The target is a J domain-containing protein from Alphaproteobacteria, and the sequence used here may be only one domain of it. J domains are best known as partners that stimulate Hsp70 chaperones. The binder is a nanobody, a single antibody domain that reaches its target mainly through three loops, CDR1, CDR2 and CDR3. Residues in both chains are numbered sequentially along the sequences shown.

Target sequence: MQWTNKKGPLPSKLDEMRARTPREILGVADTASIVEIKTRYRELVKTYHPDSVDPFMRSYSEEALKIINDAYARLTRE

Starting binder sequence: QVQLQESGGGLVQAGGSLRLSCAVSGSISSIDAMGWYRQAPGKQREFVASITSFGRTNYRDSVKGRFTISRDNAKNTVYLQMNSLKPEDTAVYYCNAVRFKDFYTLSSESYWGQGTQVTVSS

Structure prediction before any mutation:
Amino acid sequence: MQWTNKKGPLPSKLDEMRARTPREILGVADTASIVEIKTRYRELVKTYHPDSVDPFMRSYSEEALKIINDAYARLTRE
Amino acid sequence: QVQLQESGGGLVQAGGSLRLSCAVSGSISSIDAMGWYRQAPGKQREFVASITSFGRTNYRDSVKGRFTISRDNAKNTVYLQMNSLKPEDTAVYYCNAVRFKDFYTLSSESYWGQGTQVTVSS
């Protein structure tokens, strides 16, 4: 018997964040200075560092850091 | 509300296998990770295995190679296949689901099942 499956898996917070602009991902205002961007980046990296999280969430934190690092790179190398 | 229902526990001889299931039901808009903890009498609860919504897994070292966590992509259900069971694996196994509310503070909600007993006899 085949089940009709119209529901996909529930989304994750990371799916939402991947769709955001770099400034939104870092949580900085449109007018944020480079100093503010760097400060916020360092705070997020500290928050999501795999050594700072429960082993249960380690792989999640690693994926979040990729999103954060990409956003930072886009904001600081353009 | 949100309910986690575990099943599949029981009594098994050393070297045997069990498969635990945990289904999430109720009003929940997102899940970021699911997995298992266990607690033996007189011991602290310990991490066993987890799987993220994007399929990445993590295991406690003592269960690597023996336990496999998997997720049914059509349901918010996770499974723990436990092979080569040892008496040291005897514990109540708890399903856990985590959803993050705030990306910037890592604020989350955590949901727990009632637990299912796994007893491994020698």

The site combined helices and loops. In the starting model, binder CDR3 covered a greasy helical patch: Phe103 lay against target Leu14, Met17, Tyr48 and Ile68, while Tyr104 sat nearby against Met17, Leu26, Gly27, Arg40 and Leu44. Around target Phe56, a loop residue, gathered the binder's Ala33, Tyr37, Phe47, Ser50, Asn96 and Val98. CDR2 faced a more polar stretch, where binder Arg56 formed a salt bridge with target Glu62.

Every structure and every effect on binding described here was computed, not measured in an experiment. Each trial was compared with the best design so far, called the template.

## Trial 1: Ile31Val and Asn58Gln

Binder Ile31, in CDR1, had no steady contact with the target. Asn58, in CDR2, hydrogen-bonded through its side chain to target Arg58 and to the backbone of Pro55. In our computational screen, the paired replacements were predicted to leave binding about unchanged, so the template stayed as it was. Val31 rested on target Leu10 and paired backbone to backbone with Pro11. Gln58 lay against Arg58 and hydrogen-bonded to Ser59. The likely reason is that one polar side chain stood in for another at position 58.

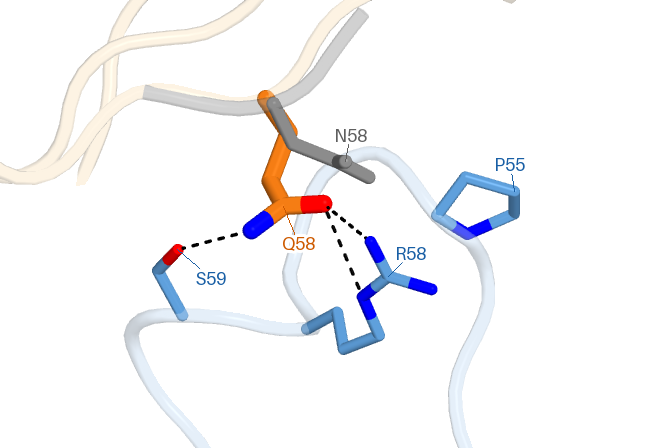
Close-up of Asn58Gln, with the old side chain in gray, the new one in orange and target residues Pro55, Arg58 and Ser59 in blue. In every panel, a dashed line is a polar contact in that particular model; the discussion ignores those that don't recur across predictions.

## Trial 2: Gly35Asn, Asn58Ser and Tyr104Arg

Gly35, at the end of CDR1, only grazed target Phe56. Asn58 held the bonds to Arg58 and Pro55 described above. Tyr104, in CDR3, lay against Met17, Leu26, Gly27, Arg40 and Leu44, and its side chain hydrogen-bonded to the backbone of Glu24. Engineered into the template, the three replacements together were predicted to loosen binding severely, and none was kept. The model gave no trustworthy placement for the variant, so its contacts cannot be read. One plausible contributor was Arg104, which would bring positive charge close to target Arg40.

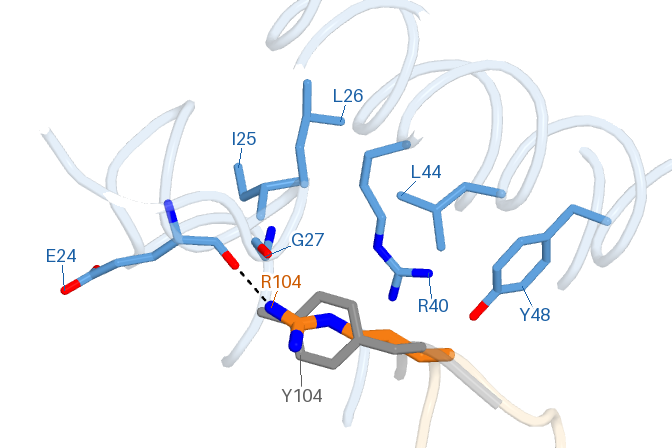
Close-up of Tyr104Arg, with target residues Glu24, Ile25, Leu26, Gly27, Arg40, Leu44 and Tyr48.

## Trial 3: Ser30Ala, Gly35Ile and Tyr104Ser

Ser30, in CDR1, made slight contact with target Pro11, and Gly35 was again at the edge of Phe56. Tyr104 still had its broad contact with the helical patch and its bond to Glu24. Scored together, the three replacements drew a predicted verdict of loss, and the template stayed put. Ala30 changed little, and Ile35 gained contact with Phe56. Ser104, however, was left with faint touches on Arg40, Leu44 and Thr47. Serine is small and has no aromatic ring, which may explain the loss, although the trial does not separate the three changes.

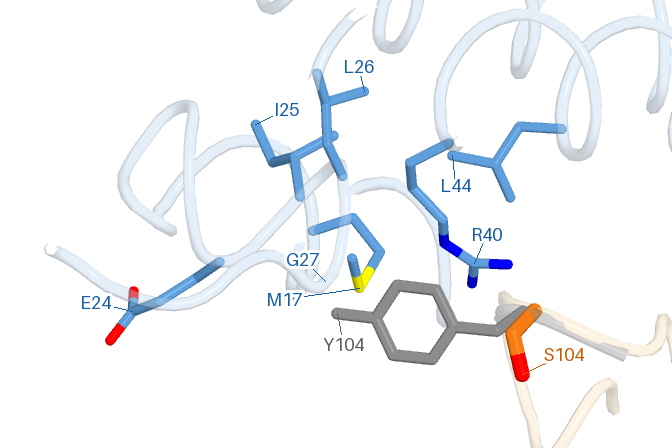
Close-up of Tyr104Ser, with target residues Met17, Glu24, Ile25, Leu26, Gly27, Arg40 and Leu44.

## Trial 4: Ile31Glu and Ser50Val

Ile31 had no steady partner in the template. Ser50, in CDR2, touched target Phe56 and hydrogen-bonded through its side chain to that residue's backbone. Probably, by the computed ranking, the two replacements left the binder holding the target about as tightly, and neither was carried forward. Glu31 now lay against Ser12 and Lys13. Val50 kept its contact with Phe56 but lost the hydrogen bond. Glutamate's negative charge beside Lys13 may have offset that loss.

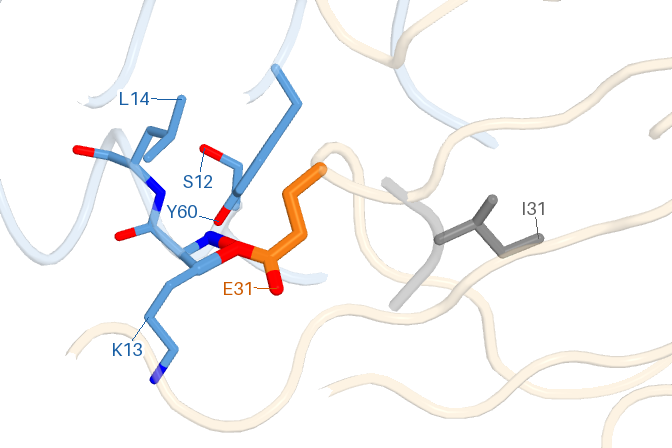
Close-up of Ile31Glu, with the old binder laid onto the new pose and target residues Ser12, Lys13, Leu14 and Tyr60 shown.

## Trial 5: Asn58Asp and Phe100Tyr

Asn58 was still bonded to target Arg58 and the Pro55 backbone. Phe100, in CDR3, rested on Met57 and Tyr60. The complex between the target and the double variant was predicted to bind more tightly than the template, and both replacements were carried forward. Asp58 hydrogen-bonded to the side chain and backbone of Ser59, while Tyr100 kept the same two neighbors as Phe100. Placing a negative charge near target Arg58 may have helped, but the trial cannot say which replacement mattered more.

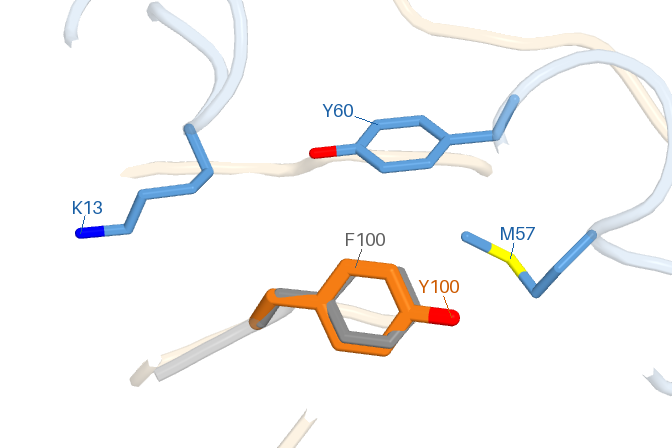
Close-up of Phe100Tyr, with target residues Lys13, Met57 and Tyr60.

## Trial 6: Tyr104Asn and Thr105Ser

In the updated template, Tyr104 lay against Met17, Gly27 and Leu44 and kept its side-chain bond to the Glu24 backbone. Its CDR3 neighbor Thr105 had no steady contact. Should the binder carry both replacements, its affinity for the target was predicted to fall, so the template did not change. Asn104 kept contact only with Gly27, and its backbone hydrogen-bonded to Arg40. Ser105 merely brushed Arg40. The likeliest reason is the loss of tyrosine's large aromatic surface from a largely greasy patch.

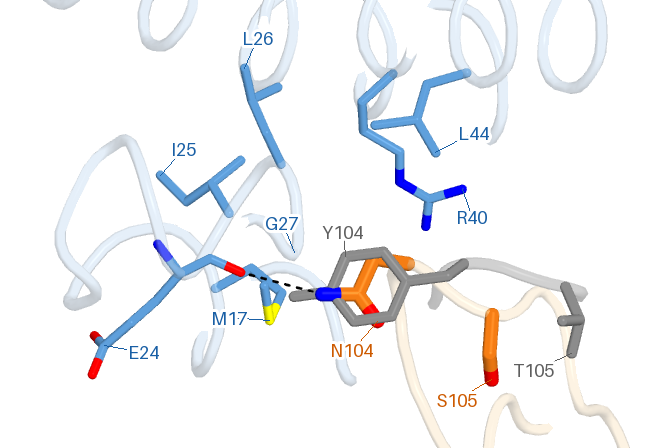
Close-up of Tyr104Asn and Thr105Ser, with target residues Met17, Glu24, Ile25, Leu26, Gly27, Arg40 and Leu44.

## Trial 7: Met34Leu, Val98Lys and Tyr100Leu

Met34, in CDR1, was only just within reach of target Phe56. Val98, in CDR3, lay against Phe56 and Met57, and Tyr100 against Met57 and Tyr60. In our computational screen, the three replacements together were predicted to strengthen binding, and all three entered the template. Leu34 stayed at the margin of Phe56. Lys98 kept both of valine's neighbors, and Leu100 exchanged Met57 for Lys13 while staying on Tyr60. These modest shifts do not clearly explain the gain.

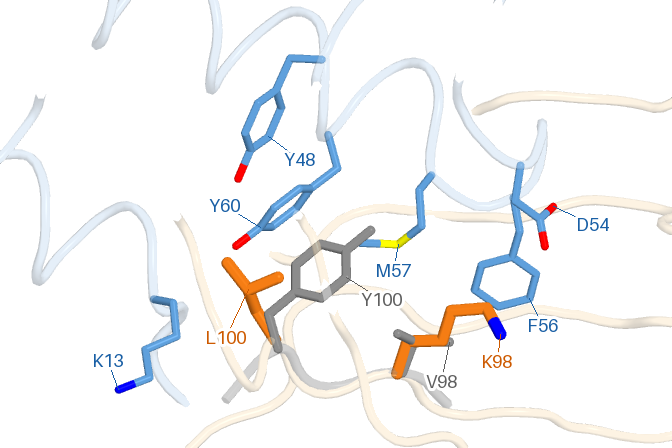
Close-up of Tyr100Leu and Val98Lys, with target residues Lys13, Tyr48, Asp54, Phe56, Met57 and Tyr60.

## Trial 8: Ile31Pro and Asn96Tyr

By now Ile31 rested on target Leu10 and paired backbone to backbone with Pro11. Asn96, in CDR3, sat against Phe56. Engineered into the template, the two replacements were predicted to loosen binding, and both were dropped. Pro31 moved to Trp3 and lost its links to Leu10 and Pro11, while Tyr96 stayed on Phe56. Elsewhere, binder Tyr37 lost its hydrogen bond to Asp54. The missing backbone pairing at position 31 may have contributed.

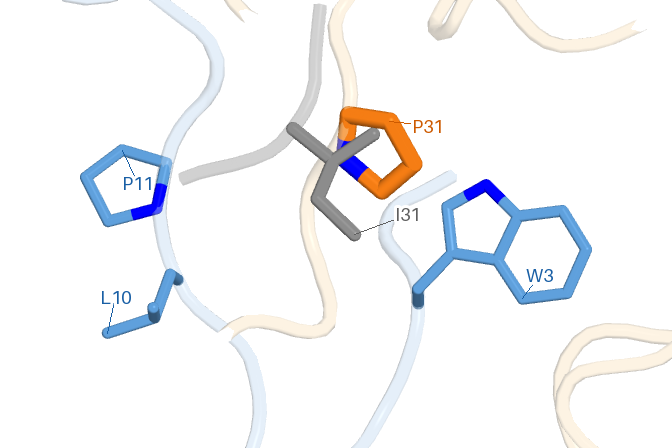
Close-up of Ile31Pro, with target residues Trp3, Leu10 and Pro11.

## Trial 9: Lys98Tyr, Phe103Pro and Leu106Arg

All three positions lie in CDR3. Lys98 touched target Phe56 and Met57, and Leu106 touched Tyr48. Phe103 lay against Leu14, Met17, Tyr48 and Ile68, and its backbone hydrogen-bonded to Tyr48. Scored as a set, the replacements drew a predicted verdict of heavy loss, and the template was kept. Tyr98 held only Met57. Pro103 kept Met17 and the backbone bond, and Arg106 turned to Thr47, touching it and bonding to its backbone. The smaller, nonaromatic proline probably left much of the greasy patch uncovered.

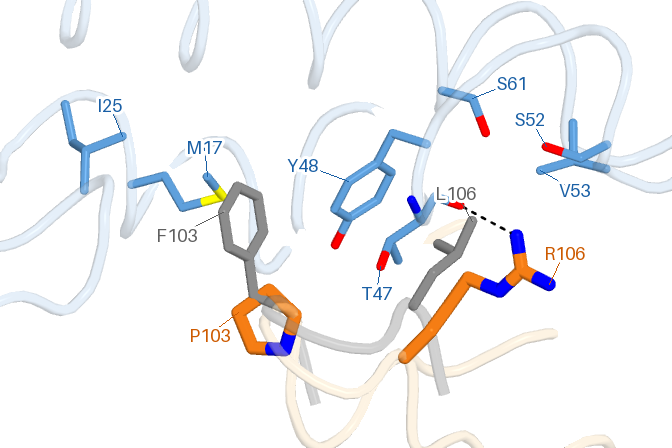
Close-up of Phe103Pro and Leu106Arg, with target residues Met17, Ile25, Thr47, Tyr48, Ser52, Val53 and Ser61.

## Trial 10: Lys98Val and Tyr104Asn

Lys98 again covered Phe56 and Met57. Tyr104 touched Leu26, Gly27 and Leu44 and bonded to the Glu24 backbone. Probably, the prediction suggested, the two replacements left the binder holding the target less tightly, and neither was adopted. Val98 kept both of lysine's contacts. Asn104 gathered around Arg40, with hydrogen bonds from both its side chain and its backbone, but left the greasy neighbors. Those polar bonds apparently did not make up for the lost aromatic contact.

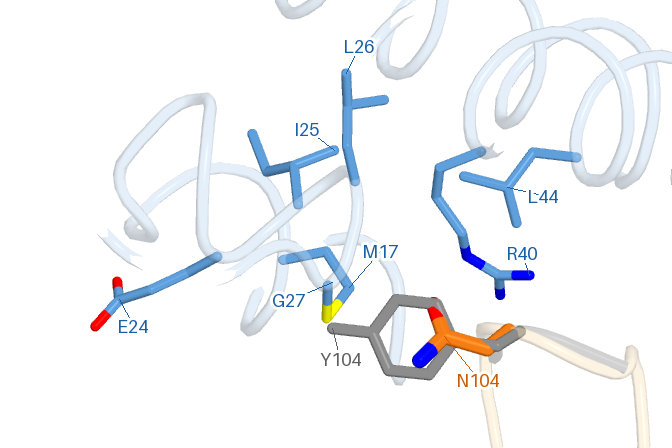
Close-up of Tyr104Asn, with target residues Met17, Glu24, Ile25, Leu26, Gly27, Arg40 and Leu44.

## Trial 11: Ile28Pro and Gly35Asp

Both CDR1 residues were peripheral: Ile28 skimmed target Leu10, and Gly35 skimmed Phe56. The complex between the target and this variant was predicted to bind far less tightly than the template, which stayed unchanged. The model could not settle the variant on the target with any confidence, so there are no new contacts to interpret. Bringing a charged aspartate close to greasy Phe56 is one possible cause, but the proline cannot be ruled out.

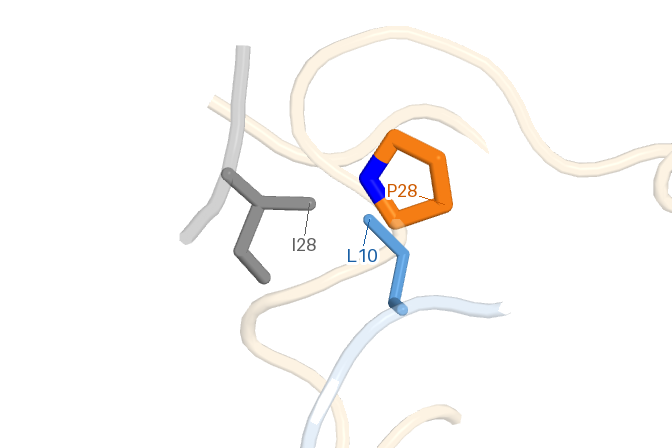
Close-up of Ile28Pro, with the variant laid onto the earlier design's pose and target residue Leu10 shown.

## Trial 12: Ser30Tyr and Phe54His

Ser30 had only a slight touch on target Pro11. Phe54, in CDR2, lay against Leu14, Tyr60 and Glu63. Should the binder carry both replacements, its affinity for the target was predicted to rise, and both joined the template. Tyr30 settled against Pro11 and Lys13. His54 hydrogen-bonded to Asp15 and Glu63, and nearby binder Thr52 gained a hydrogen bond to Glu63. A polar ring probably suits this acidic pair better than phenylalanine, though Tyr30's added contact may have helped as well.

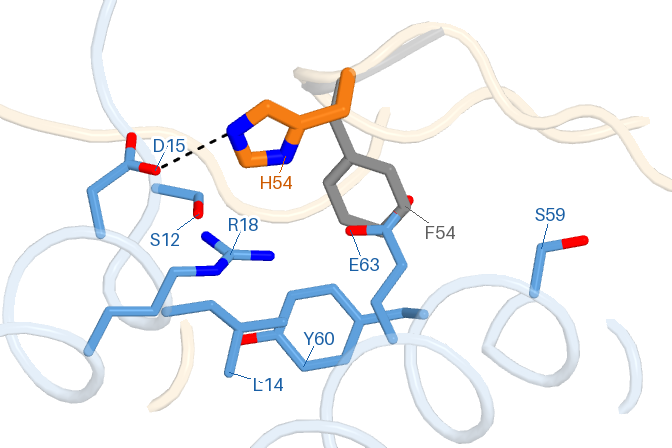
Close-up of Phe54His, with target residues Ser12, Leu14, Asp15, Arg18, Ser59, Tyr60 and Glu63.

## Trial 13: Ser27Lys and Leu100Tyr

Ser27, in CDR1, was at the fringe of target Gln2. Leu100 lay against Lys13 and Tyr60. In our computational screen, the two replacements were predicted to weaken binding greatly, and the template kept its serine and leucine. Lys27 had no steady contact. Tyr100 returned to Met57 and Tyr60, while binder Asp32 lost its hydrogen bond to Tyr60. That lost bond may have contributed, but the contacts do not account for so large a drop.

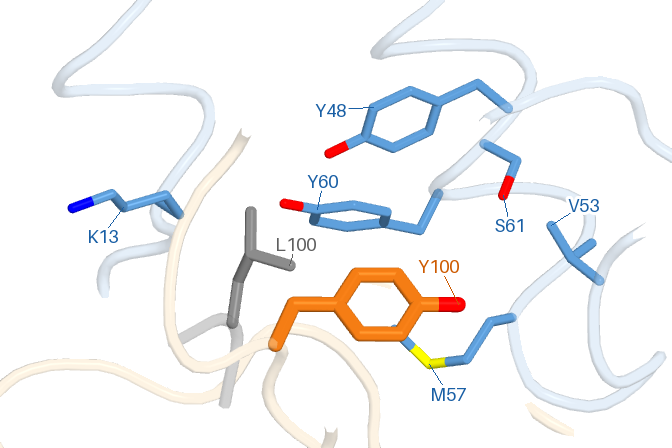
Close-up of Leu100Tyr, with target residues Lys13, Tyr48, Val53, Met57, Tyr60 and Ser61.

## Trial 14: Leu34Met and Thr105Ser

Leu34 was at the margin of target Phe56, and Thr105 at the margin of Thr47. Engineered into the template, the two replacements were predicted to loosen binding, and neither was retained. Met34 and Ser105 made the same faint contacts as their predecessors. Farther away, binder Ile31 shifted from Leu10 to Trp3, and Asn73 let go of Pro9. The contacts offer no firm explanation for the loss.

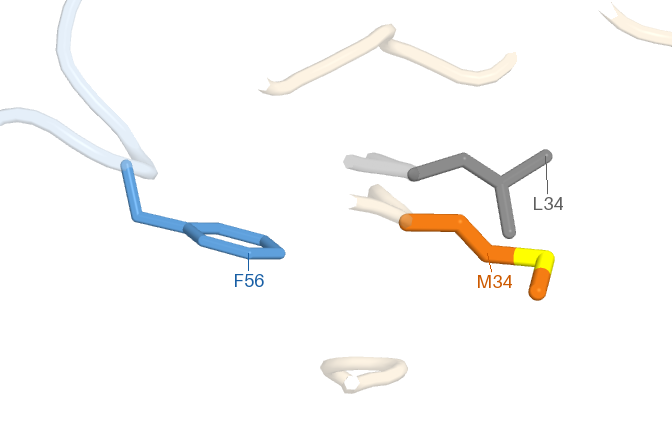
Close-up of Leu34Met, with target residue Phe56.

## Trial 15: Ile31Leu and Tyr104Asn

Ile31 rested on Leu10 and shared its backbone pairing with Pro11. Tyr104 covered Leu26, Gly27 and Leu44 and bonded to the Glu24 backbone. Scored together, the replacements drew a predicted verdict of severe loss, and the template stood. Leu31 had no steady contact, and Asn104 kept only a hydrogen bond to Arg40. Losing tyrosine's aromatic surface again seems a likely factor, with the loosened position 31 perhaps adding to it.

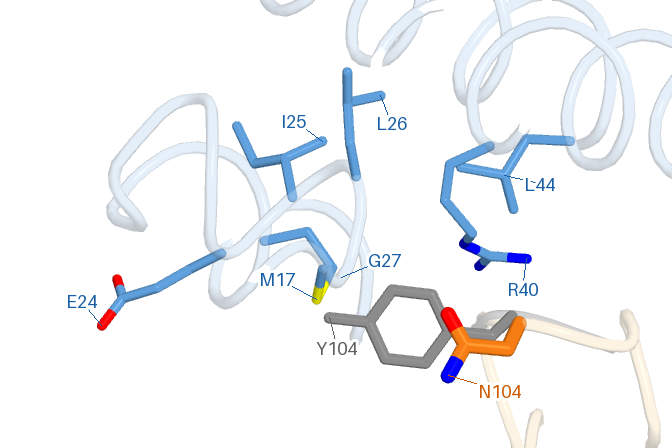
Close-up of Tyr104Asn beside target residues Met17, Glu24, Ile25, Leu26, Gly27, Arg40 and Leu44.

## Trial 16: Gly26Phe and Thr52Asn

Gly26, in CDR1, lightly met target Trp3 and Thr4. Thr52, in CDR2, lay against Ser59, Tyr60 and Glu63 and hydrogen-bonded to Glu63. Probably, by the computed ranking, this pair left the binder holding the target less tightly, and the template was unchanged. Phe26 found no steady partner. Asn52 hydrogen-bonded to both Ser59 and Glu63 but gave up its closer packing, including that on Tyr60. The more polar side chain may suit Tyr60 less well, though Phe26 could also be responsible.

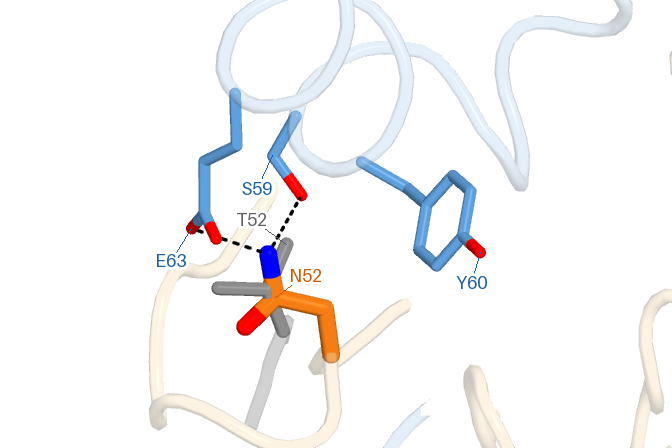
Close-up of Thr52Asn, with target residues Ser59, Tyr60 and Glu63.

## Trial 17: Ile28Leu, Tyr30Trp and Phe103Pro

Ile28 made marginal contact with Thr4 and Leu10, and Tyr30 lay against Pro11 and Lys13. Phe103 covered Leu14, Met17, Tyr48 and Ile68, with its backbone bonded to Tyr48. The complex between the target and the triple variant was predicted to bind far less tightly than the template, so all three were set aside. Leu28 shifted to the edges of Gln2 and Trp3, and Trp30 kept both of tyrosine's neighbors. Pro103 kept only the backbone bond, so the lost aromatic contact is the likeliest reason.

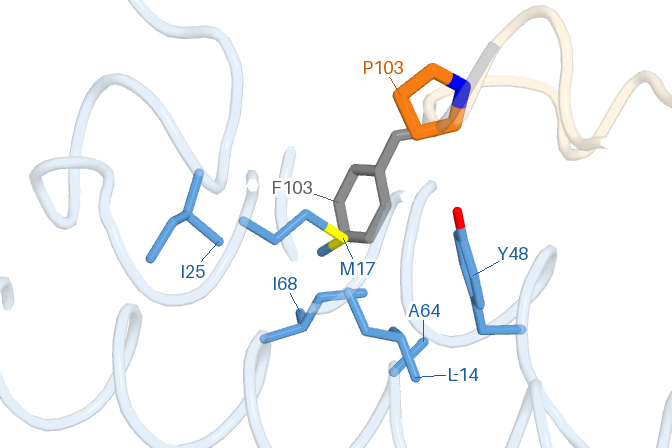
Close-up of Phe103Pro, with target residues Leu14, Met17, Ile25, Tyr48, Ala64 and Ile68.

## The final design and what the site wants

The template after Trial 12 remained the best design. It carried Ser30Tyr, Met34Leu, Phe54His, Asn58Asp, Val98Lys and Phe100Leu, and was predicted to bind far better than the starting binder.

Final binder sequence: QVQLQESGGGLVQAGGSLRLSCAVSGSISYIDALGWYRQAPGKQREFVASITSHGRTDYRDSVKGRFTISRDNAKNTVYLQMNSLKPEDTAVYYCNAKRLKDFYTLSSESYWGQGTQVTVSS

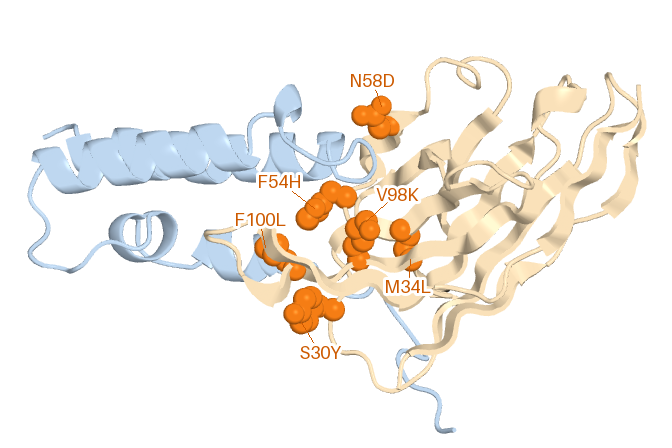
The whole final complex, with the target in pale blue, the binder in pale orange and the side chains that differ from the start as orange spheres.

The predictions favored large aromatic side chains at binder positions 103 and 104, over the target's greasy helical patch. Phe103Pro appeared in two trials, both with large losses. Arginine, serine and asparagine at position 104 also appeared only in losing trials. Every one of those trials included other changes, so the pattern is strong but not isolated.

CDR2 appeared to want polar partners for the target's charged residues: histidine at 54 near Asp15 and Glu63, and aspartate at 58, which in the final model formed a salt bridge with target Arg58. Glutamine at 58 was about neutral in its pair. Thr52 seemed worth keeping for its mix of packing and hydrogen bonding. Arg56 paired with Glu62 despite nearby Lys66, but it was never varied.

In CDR1, tyrosine at 30 offered contact with Pro11 and Lys13. At 31, valine and glutamate were tolerated in early pairs, whereas proline and leucine came with losses once isoleucine had settled on Leu10 and Pro11. Gly35 is best left small: asparagine, isoleucine and aspartate all appeared in losing sets.

Around Phe56 and Tyr60, lysine at 98 and leucine at 100 belonged to a winning set, and reversing either one alongside another change coincided with a loss. The contacts do not fully explain why, so these two choices are the first to test one at a time.